# What Does This Strand-and-Helix Surface Ask of a Binder?

The target is the Transcriptional repressor PaaX-like central Cas2-like domain-containing protein, from Parcubacteria group.

Target sequence: MIDRLKRKNIIEKQLTGVILSKNGKEYVRRKIDSLKQFSKPKNISKDKNLLLMFDVPTERKPEREWLRWHLKKFDYMMIQKSVWVGPSPLPAEFKKYLEEIKLDKCIRIFKLARSYIE

Starting binder, a 70-residue minibinder: MSEEESKTFNIRVVAEGLAPEFTFTSDPDAAGSAGAMSDEELHRKLESVAASMLERQLRRERRRRRRLLQ

The two are predicted to dock like this:
Amino acid sequence: MIDRLKRKNIIEKQLTGVILSKNGKEYVRRKIDSLKQFSKPKNISKDKNLLLMFDVPTERKPEREWLRWHLKKFDYMMIQKSVWVGPSPLPAEFKKYLEEIKLDKCIRIFKLARSYIE
Amino acid sequence: MSEEESKTFNIRVVAEGLAPEFTFTSDPDAAGSAGAMSDEELHRKLESVAASMLERQLRRERRRRRRLLQ
């Protein structure tokens, strides 16, 4: 079965920027909307001592954008492409969902000895 | 091997008279790990991250100095 995303003139590149046709943008948005949505935690620490590095395959671009959107909501900030720093811990239900959709295998997590200040 | 052991990376970055050390500790209880990146590849990546953090610190210091000078 030929992938309809390729037939719809969707550009397949590294997820460093958005180089997508109009059809590709619509597909990504629909897929993101199908994923579980999580609320901002009530008691977010001001200390940014958790670092997340992720390497999400191009075919999972919607999940990468969904992840980025939630990291912003959780007061994470981007240090580099696919490298974010923010409060510890990640919300427990969010972590559980990452495992359910197997996105956890694309993520490395580190603790910083000193909170990042910006 | 067991993934119970954490690993600690101590990375020193030097720029503009600053030489901060950044300490990153892997968390085996966090959400999974990405791929099979070797410790050497990971060290190089964390050096890049530390350099980005230092650059942001330098940018903030320049803004602070300019405010004081008015």

Every structure and every binding effect discussed here is computed rather than measured, and only experiments could confirm it.

## The cluster around F110

What happens if two greasy binder residues turn polar together, F24 on the second strand and L46 on the first helix, as F24T + L46N? The calculation strongly disfavors the pair, and the starting design remains the best design so far. F24 rests against the target's L51, F110 and L112, and L46 against F110. With both swapped, the model finds no reliable placement, so there are no new contacts to read. A likely reason is that small or polar side chains are poor partners for this nonpolar patch, though the trial can't say which swap matters more.

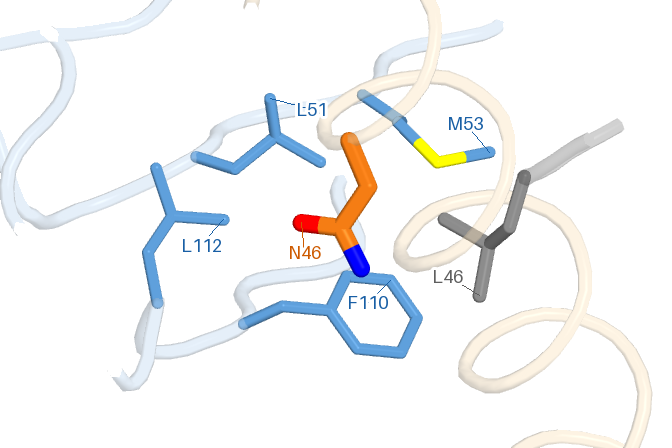
L46N, with the old side chain in gray, the new one in orange and the target's L51, M53, F110 and L112 in blue; the variant is laid onto the earlier design's pose. Dashes in these pictures mark polar contacts in a single prediction; the text follows the consensus of the predictions, so the two can differ.

Can the same patch be served by different greasy side chains, with F9V on the first strand and L46M on the helix? This pair is disfavored too, and is not kept. F9 sits against the target's F110, and V9 loses that steady contact. M46 still reaches F110 and adds the target's M53, while the binder's R60 gains a hydrogen bond to the backbone of E118. Perhaps valine is simply too small to replace the phenylalanine ring, but the swaps were made together.

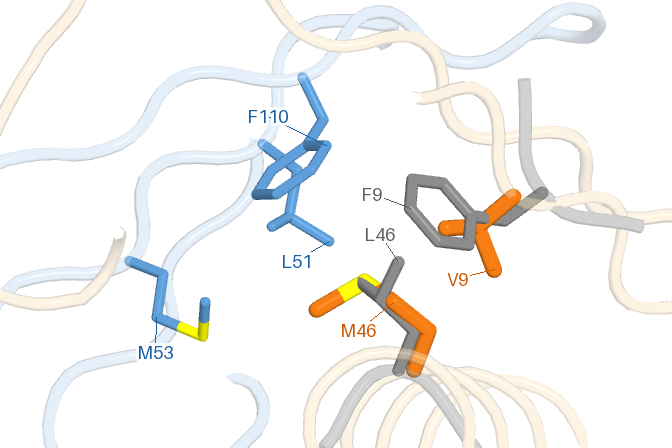
L46M and F9V beside the target's L51, M53 and F110.

## The loop beside I107 and R108

How much do two serines matter, S33 in the loop and S48 on the helix, if they become S33A + S48N? Hardly at all, by this calculation: the result is level with the best design so far, which stays in place. S33 shares a backbone-to-backbone hydrogen bond with the target's I107, and A33 lies against R108 instead. S48 hydrogen-bonds to Q80 through both backbone and side chain, whereas N48 only grazes it. K45 also loses its bond to Q80. The contacts alone don't explain why these losses cost so little.

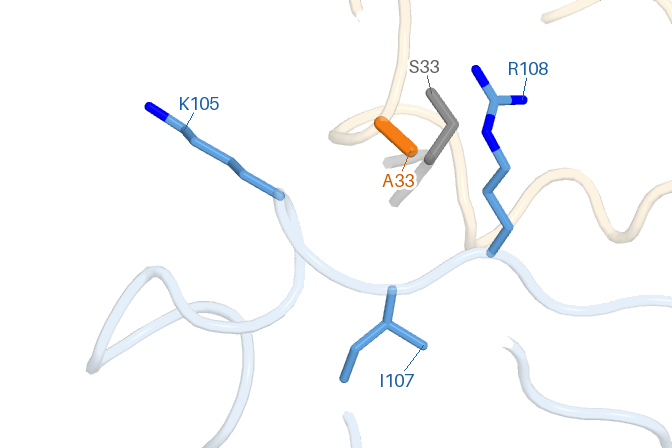
S33A beside the target's K105, I107 and R108.

Would a stiffer strand residue and a larger loop residue do better, as S26P + A34L? The calculation calls it even, and neither swap is carried forward. P26 keeps S26's contact with the target's F110. L34 gives up A34's touch on C106 and its backbone hydrogen bond to R108, but still meets I107 and R108 and now reaches M53. The binder's D29 also gains a salt bridge with K95. Gains and losses may roughly cancel.

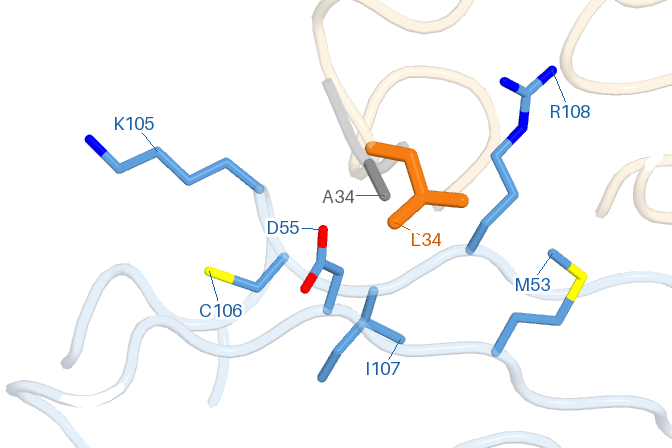
A34L among the target's M53, D55, K105, C106, I107 and R108.

## Strand, loop and the middle of the helix

If F24 keeps its ring but gains a hydroxyl, and D29 in the loop loses its charge, does F24Y + D29Q hold up? It is expected to hurt, so the best design so far is unchanged. Y24 still touches the same three target residues as F24: L51, F110 and L112. D29 makes a backbone hydrogen bond to K95, which Q29 nearly loses. One plausible cost is a polar hydroxyl placed in greasy surroundings, but the change at D29 may matter as much.

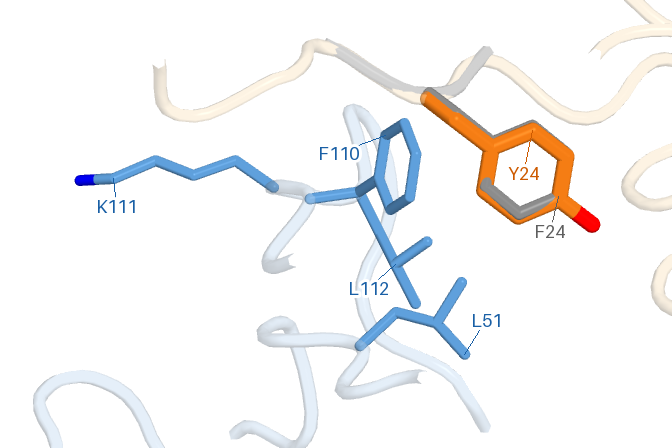
F24Y beside the target's L51, F110, K111 and L112.

What if D27, in the loop, keeps its charge but grows longer, while M53, on the helix, becomes a charged arginine: D27E + M53R? The calculation strongly disfavors this, and both swaps are dropped. D27 pairs backbone to backbone with the target's I109, and M53 lies against I79 and Y116. The variant gives no dependable placement, so its own contacts are unknown. Putting a positive charge where a nonpolar side chain sat is a reasonable suspect, though D27E isn't cleared.

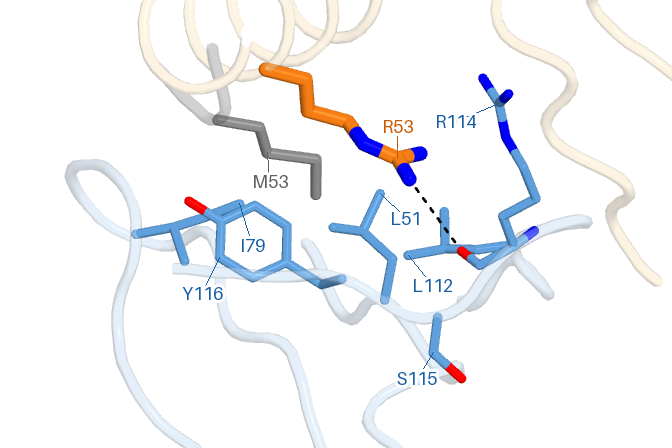
M53R near the target's L51, I79, L112, R114, S115 and Y116.

Can a bigger loop residue make up for a smaller helix residue, in A30M + L46A? The pair is disfavored, and the best design so far stands. M30 gathers contacts, touching the target's K95, D104, I107 and I109 where A30 touched only I109, and the loop gains several backbone hydrogen bonds. Yet A46 no longer holds F110, and A34 loses C106. Alanine's side chain is probably too short to fill leucine's place, and the added loop contacts don't rescue the pair.

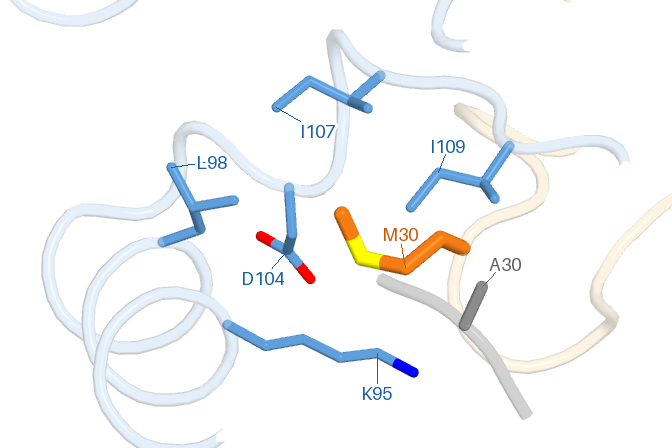
A30M beside the target's K95, L98, D104, I107 and I109.

Does L46 tolerate a ring that is also polar, tried alongside a small strand change as S26T + L46H? The calculation strongly disfavors it, and nothing is carried forward. T26 keeps S26's contact with the target's F110. H46 also touches F110, and M53 besides, but the binder's L42 loses F110 and A34 loses C106. Histidine's polarity may suit this greasy spot badly; a contact count alone would have missed the problem.

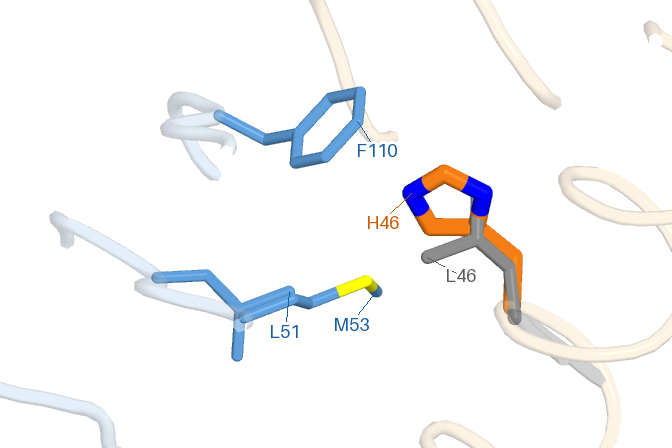
L46H beside the target's L51, M53 and F110.

## From the loop to the helix end

The target's R108 is positively charged, so can the loop make use of it with A34Q + A36E? The result is about even, and the best design so far keeps both alanines. E36 does form a salt bridge with R108, where A36 touched nothing steadily. At the same time Q34 loses A34's contacts with C106, I107 and R108. The new attraction between opposite charges may only offset what is lost next to it.

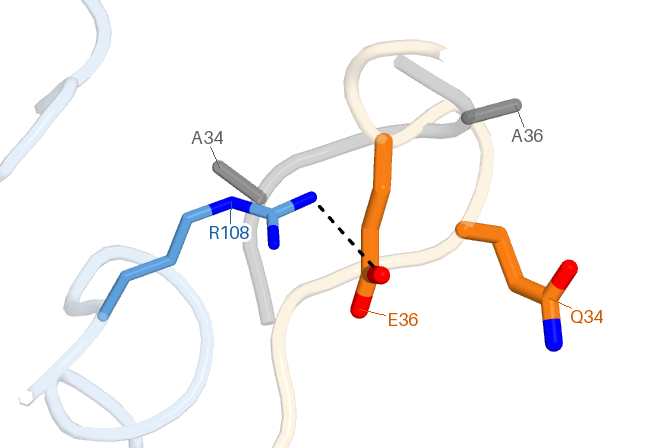
A34Q and A36E beside the target's R108, with the old binder laid onto the new pose.

What if F24 loses its ring while R56, further along the helix, gains one, in F24L + R56W? This is strongly disfavored, so both swaps are left behind. L24 keeps the target's F110 and L112 but loses L51. R56 has a salt bridge with E118 and a hydrogen bond to the backbone of M78; W56 sits against M77, I117 and E118 without either. Losing the charge that pairs with E118 is a likely part of the cost, along with whatever F24L contributes.

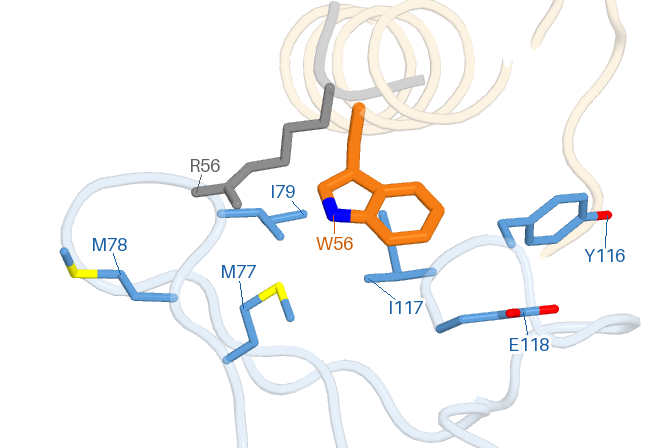
R56W among the target's M77, M78, I79, Y116, I117 and E118.

Two greasier or longer side chains come next: how does T23I on the second strand fare with L42M on the helix? The calculation favors the pair, and both swaps carry forward into a new best design so far. I23 keeps T23's listed contacts, including the backbone-to-backbone hydrogen bond with the target's A113. M42 holds F110 and adds R108. Elsewhere, M53 reaches V85 and R60 bonds to the backbone of E118, while A34 loses C106. More nonpolar surface at the interface may be what helps, but the trial doesn't divide the credit.

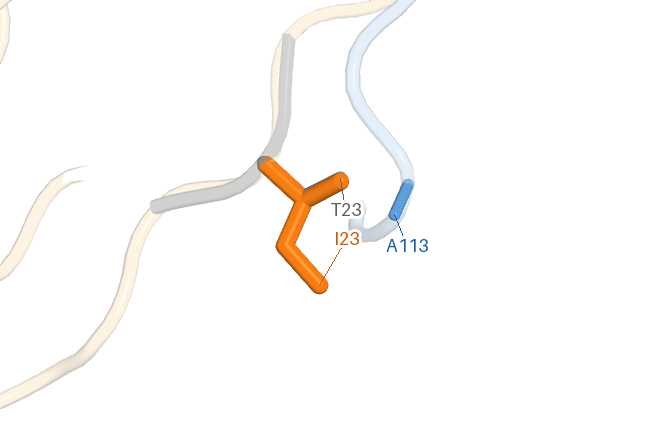
T23I beside the target's A113.

## The helix core at V49 and M53

With I23 and M42 in place, can the helix core change shape and polarity through V49Q + M53I? The calculation strongly disfavors it, and the best design so far stays. V49 rests against the target's L51 and V83, and M53 against I79, V85, L112 and Y116. No trustworthy placement emerges for the variant. Glutamine's polarity is an obvious concern beside L51 and V83, but the stiffer, shorter isoleucine could share the blame.

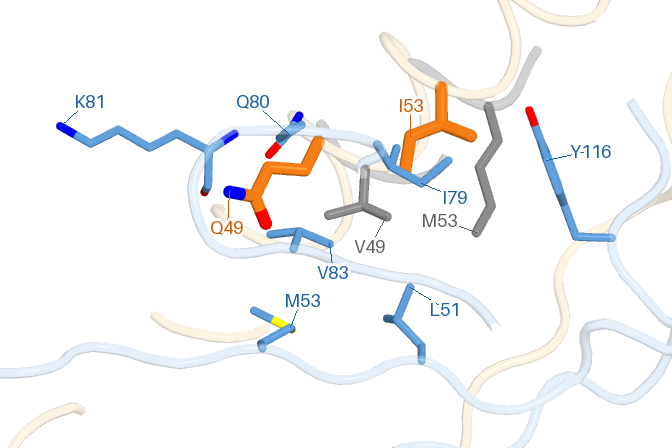
M53I and V49Q near the target's L51, M53, I79, Q80, K81, V83 and Y116, with the variant laid onto the earlier design's pose.

If polarity is a worry at V49, would a large greasy ring do better, in D27E + V49F? It is again strongly disfavored, and neither swap is kept. D27 bonds backbone to backbone with the target's I109 and also lies against it, while V49 covers L51 and V83. The model can't place the variant with confidence. Phenylalanine may be too bulky for a space that valine fits, though D27E is again part of the mix.

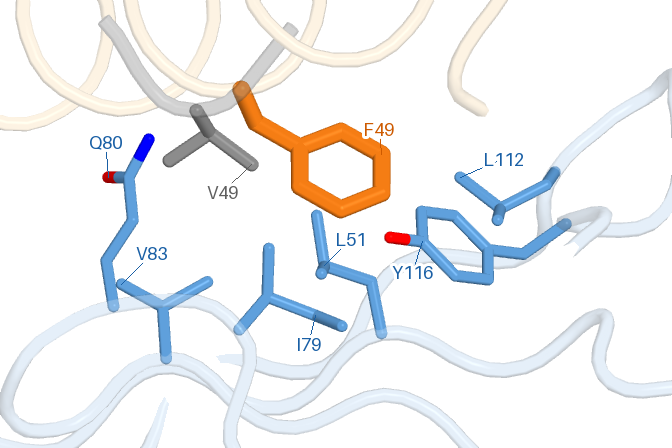
V49F near the target's L51, I79, Q80, V83, L112 and Y116.

## Back to the loop and the strand edge

How sensitive is the loop to small changes, such as A31G + A34V? Not very: the calculation finds no real difference, and the best design so far is retained. G31 comes only marginally near the target's E99 and D104. V34 makes a backbone hydrogen bond to R108, which A34 only brushed in this design, and M42 picks up M53. These modest gains don't translate into a predicted benefit, and the contacts don't show why.

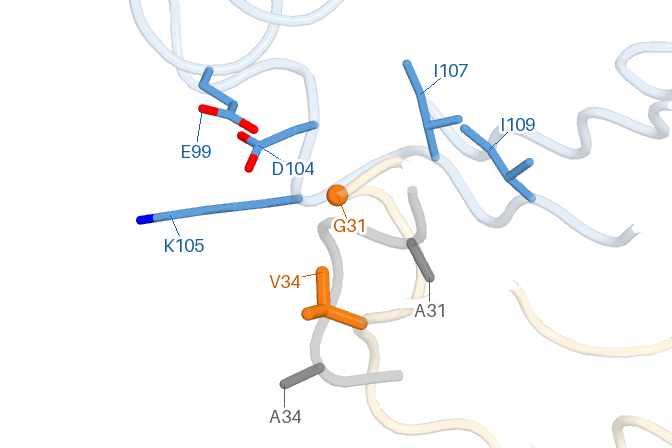
A34V and A31G near the target's E99, D104, K105, I107 and I109.

Could an aromatic ring replace the charge at D27 while L46 is trimmed to valine, as D27Y + L46V? The calculation strongly disfavors this, and both original residues stay. D27 is held at the target's I109, and L46 at F110. Once more there is no reliable placement to inspect. Tyrosine is far larger than aspartate and carries no negative charge, which may not suit this loop, but the smaller V46 is an equally open suspect.

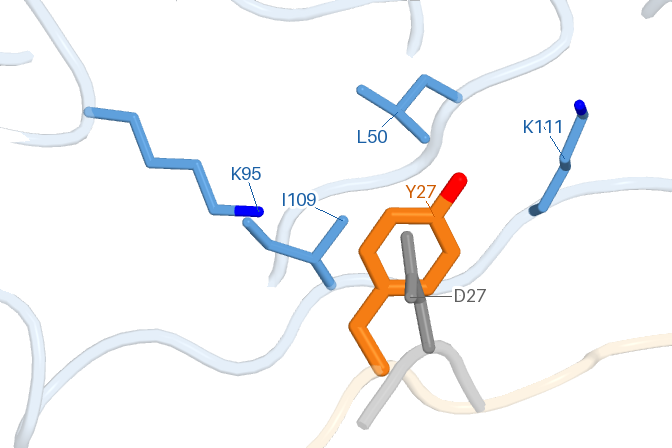
D27Y beside the target's L50, K95, I109 and K111.

What if the strand residue goes back to threonine and the helix's K45 becomes a greasy ring, in I23T + K45F? The pair is expected to hurt, so I23 and K45 remain. T23 has the same listed contacts with the target's A113 as I23. F45 keeps M53 and adds V83, but gives up K45's hydrogen bond to Q80; S48 loses its backbone bond to Q80, and M53 loses V85. The lost polar contact with Q80 is one possible cause, and the return to a less greasy residue 23 is another.

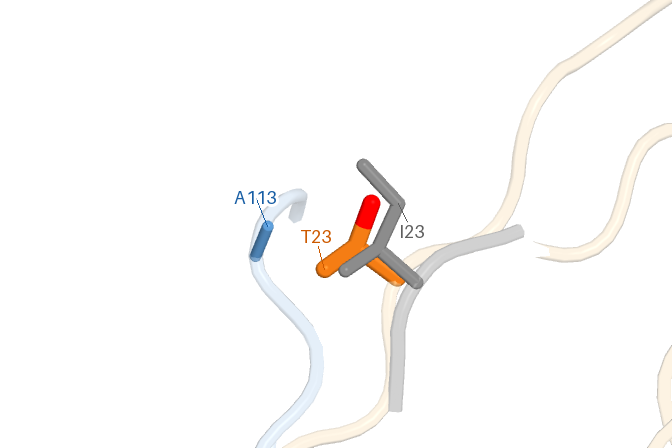
I23T beside the target's A113.

## The loop's turn and the far helix

Does stiffening the loop help if the helix end changes too, in A31P + R60H? Yes, the calculation favors it, and both swaps join I23 and M42 in the best design so far. P31 makes a backbone hydrogen bond to the target's R108, where A31 had no steady contact. H60 still lies against E118 but loses R60's hydrogen bond to its backbone. Proline's rigidity may help hold the loop in place, though R60H can't be ruled out as a contributor.

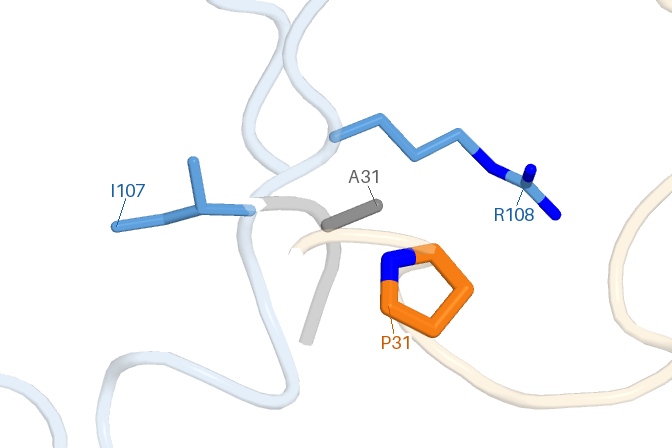
A31P beside the target's I107 and R108, with the old binder laid onto the new pose.

And do a charge at the outlying P20 and one extra methyl group on the helix's S52 add anything, as P20R + S52T? The calculation sees no meaningful change, so the best design so far stands. R20, like P20, has no steady contact with the target. T52 keeps S52's hydrogen bond to Q80 and also touches I79. The extra contact is small, which fits a result this flat.

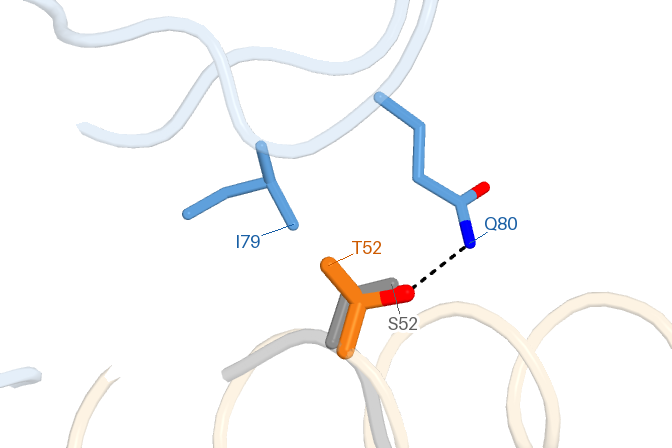
S52T beside the target's I79 and Q80.

## What this target wants from a binder

The overall best carries T23I, L42M, A31P and R60H, and the calculation favors it over the starting design.

Best design: MSEEESKTFNIRVVAEGLAPEFIFTSDPDAPGSAGAMSDEEMHRKLESVAASMLERQLRHERRRRRRLLQ

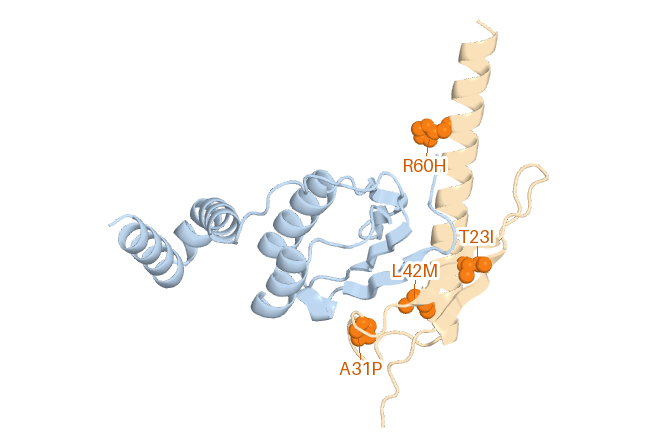
The whole final complex, with the target in pale blue, the binder in pale orange and the side chains that differ from the start as orange spheres.

What, then, do the predictions favor? First, a greasy face against the target's L51, M53, F110 and L112. Phenylalanine at F9 and F24 and leucine at L46 outlast every alternative tried, and M42 belongs to a favored pair. Polar replacements here look risky, but so do some greasy ones, so fit seems to count as well as character. Since every swap came with a partner, these are leanings rather than proofs.

Further along the helix, the predictions favor a medium-sized V49 and a flexible, nonpolar M53. Around them, K45, S48 and S52 offer polar contacts to the target's Q80, and R56 offers a positive charge to E118. S48 and S52 tolerate modest changes; K45F and R56W appear only in disfavored pairs.

On the strand and loop, backbone hydrogen bonds run alongside the target from K105 to A113. Isoleucine is the better-supported choice at position 23, and proline at 31. D27 is best left as aspartate, since both glutamate and tyrosine appear only in strongly disfavored pairs. Position 34 is forgiving, with leucine, glutamine and valine all coming out about even.

What should be avoided? Polar or badly sized side chains in the greasy core, and trust in contact counts alone: several variants gain contacts and are still predicted to bind less well.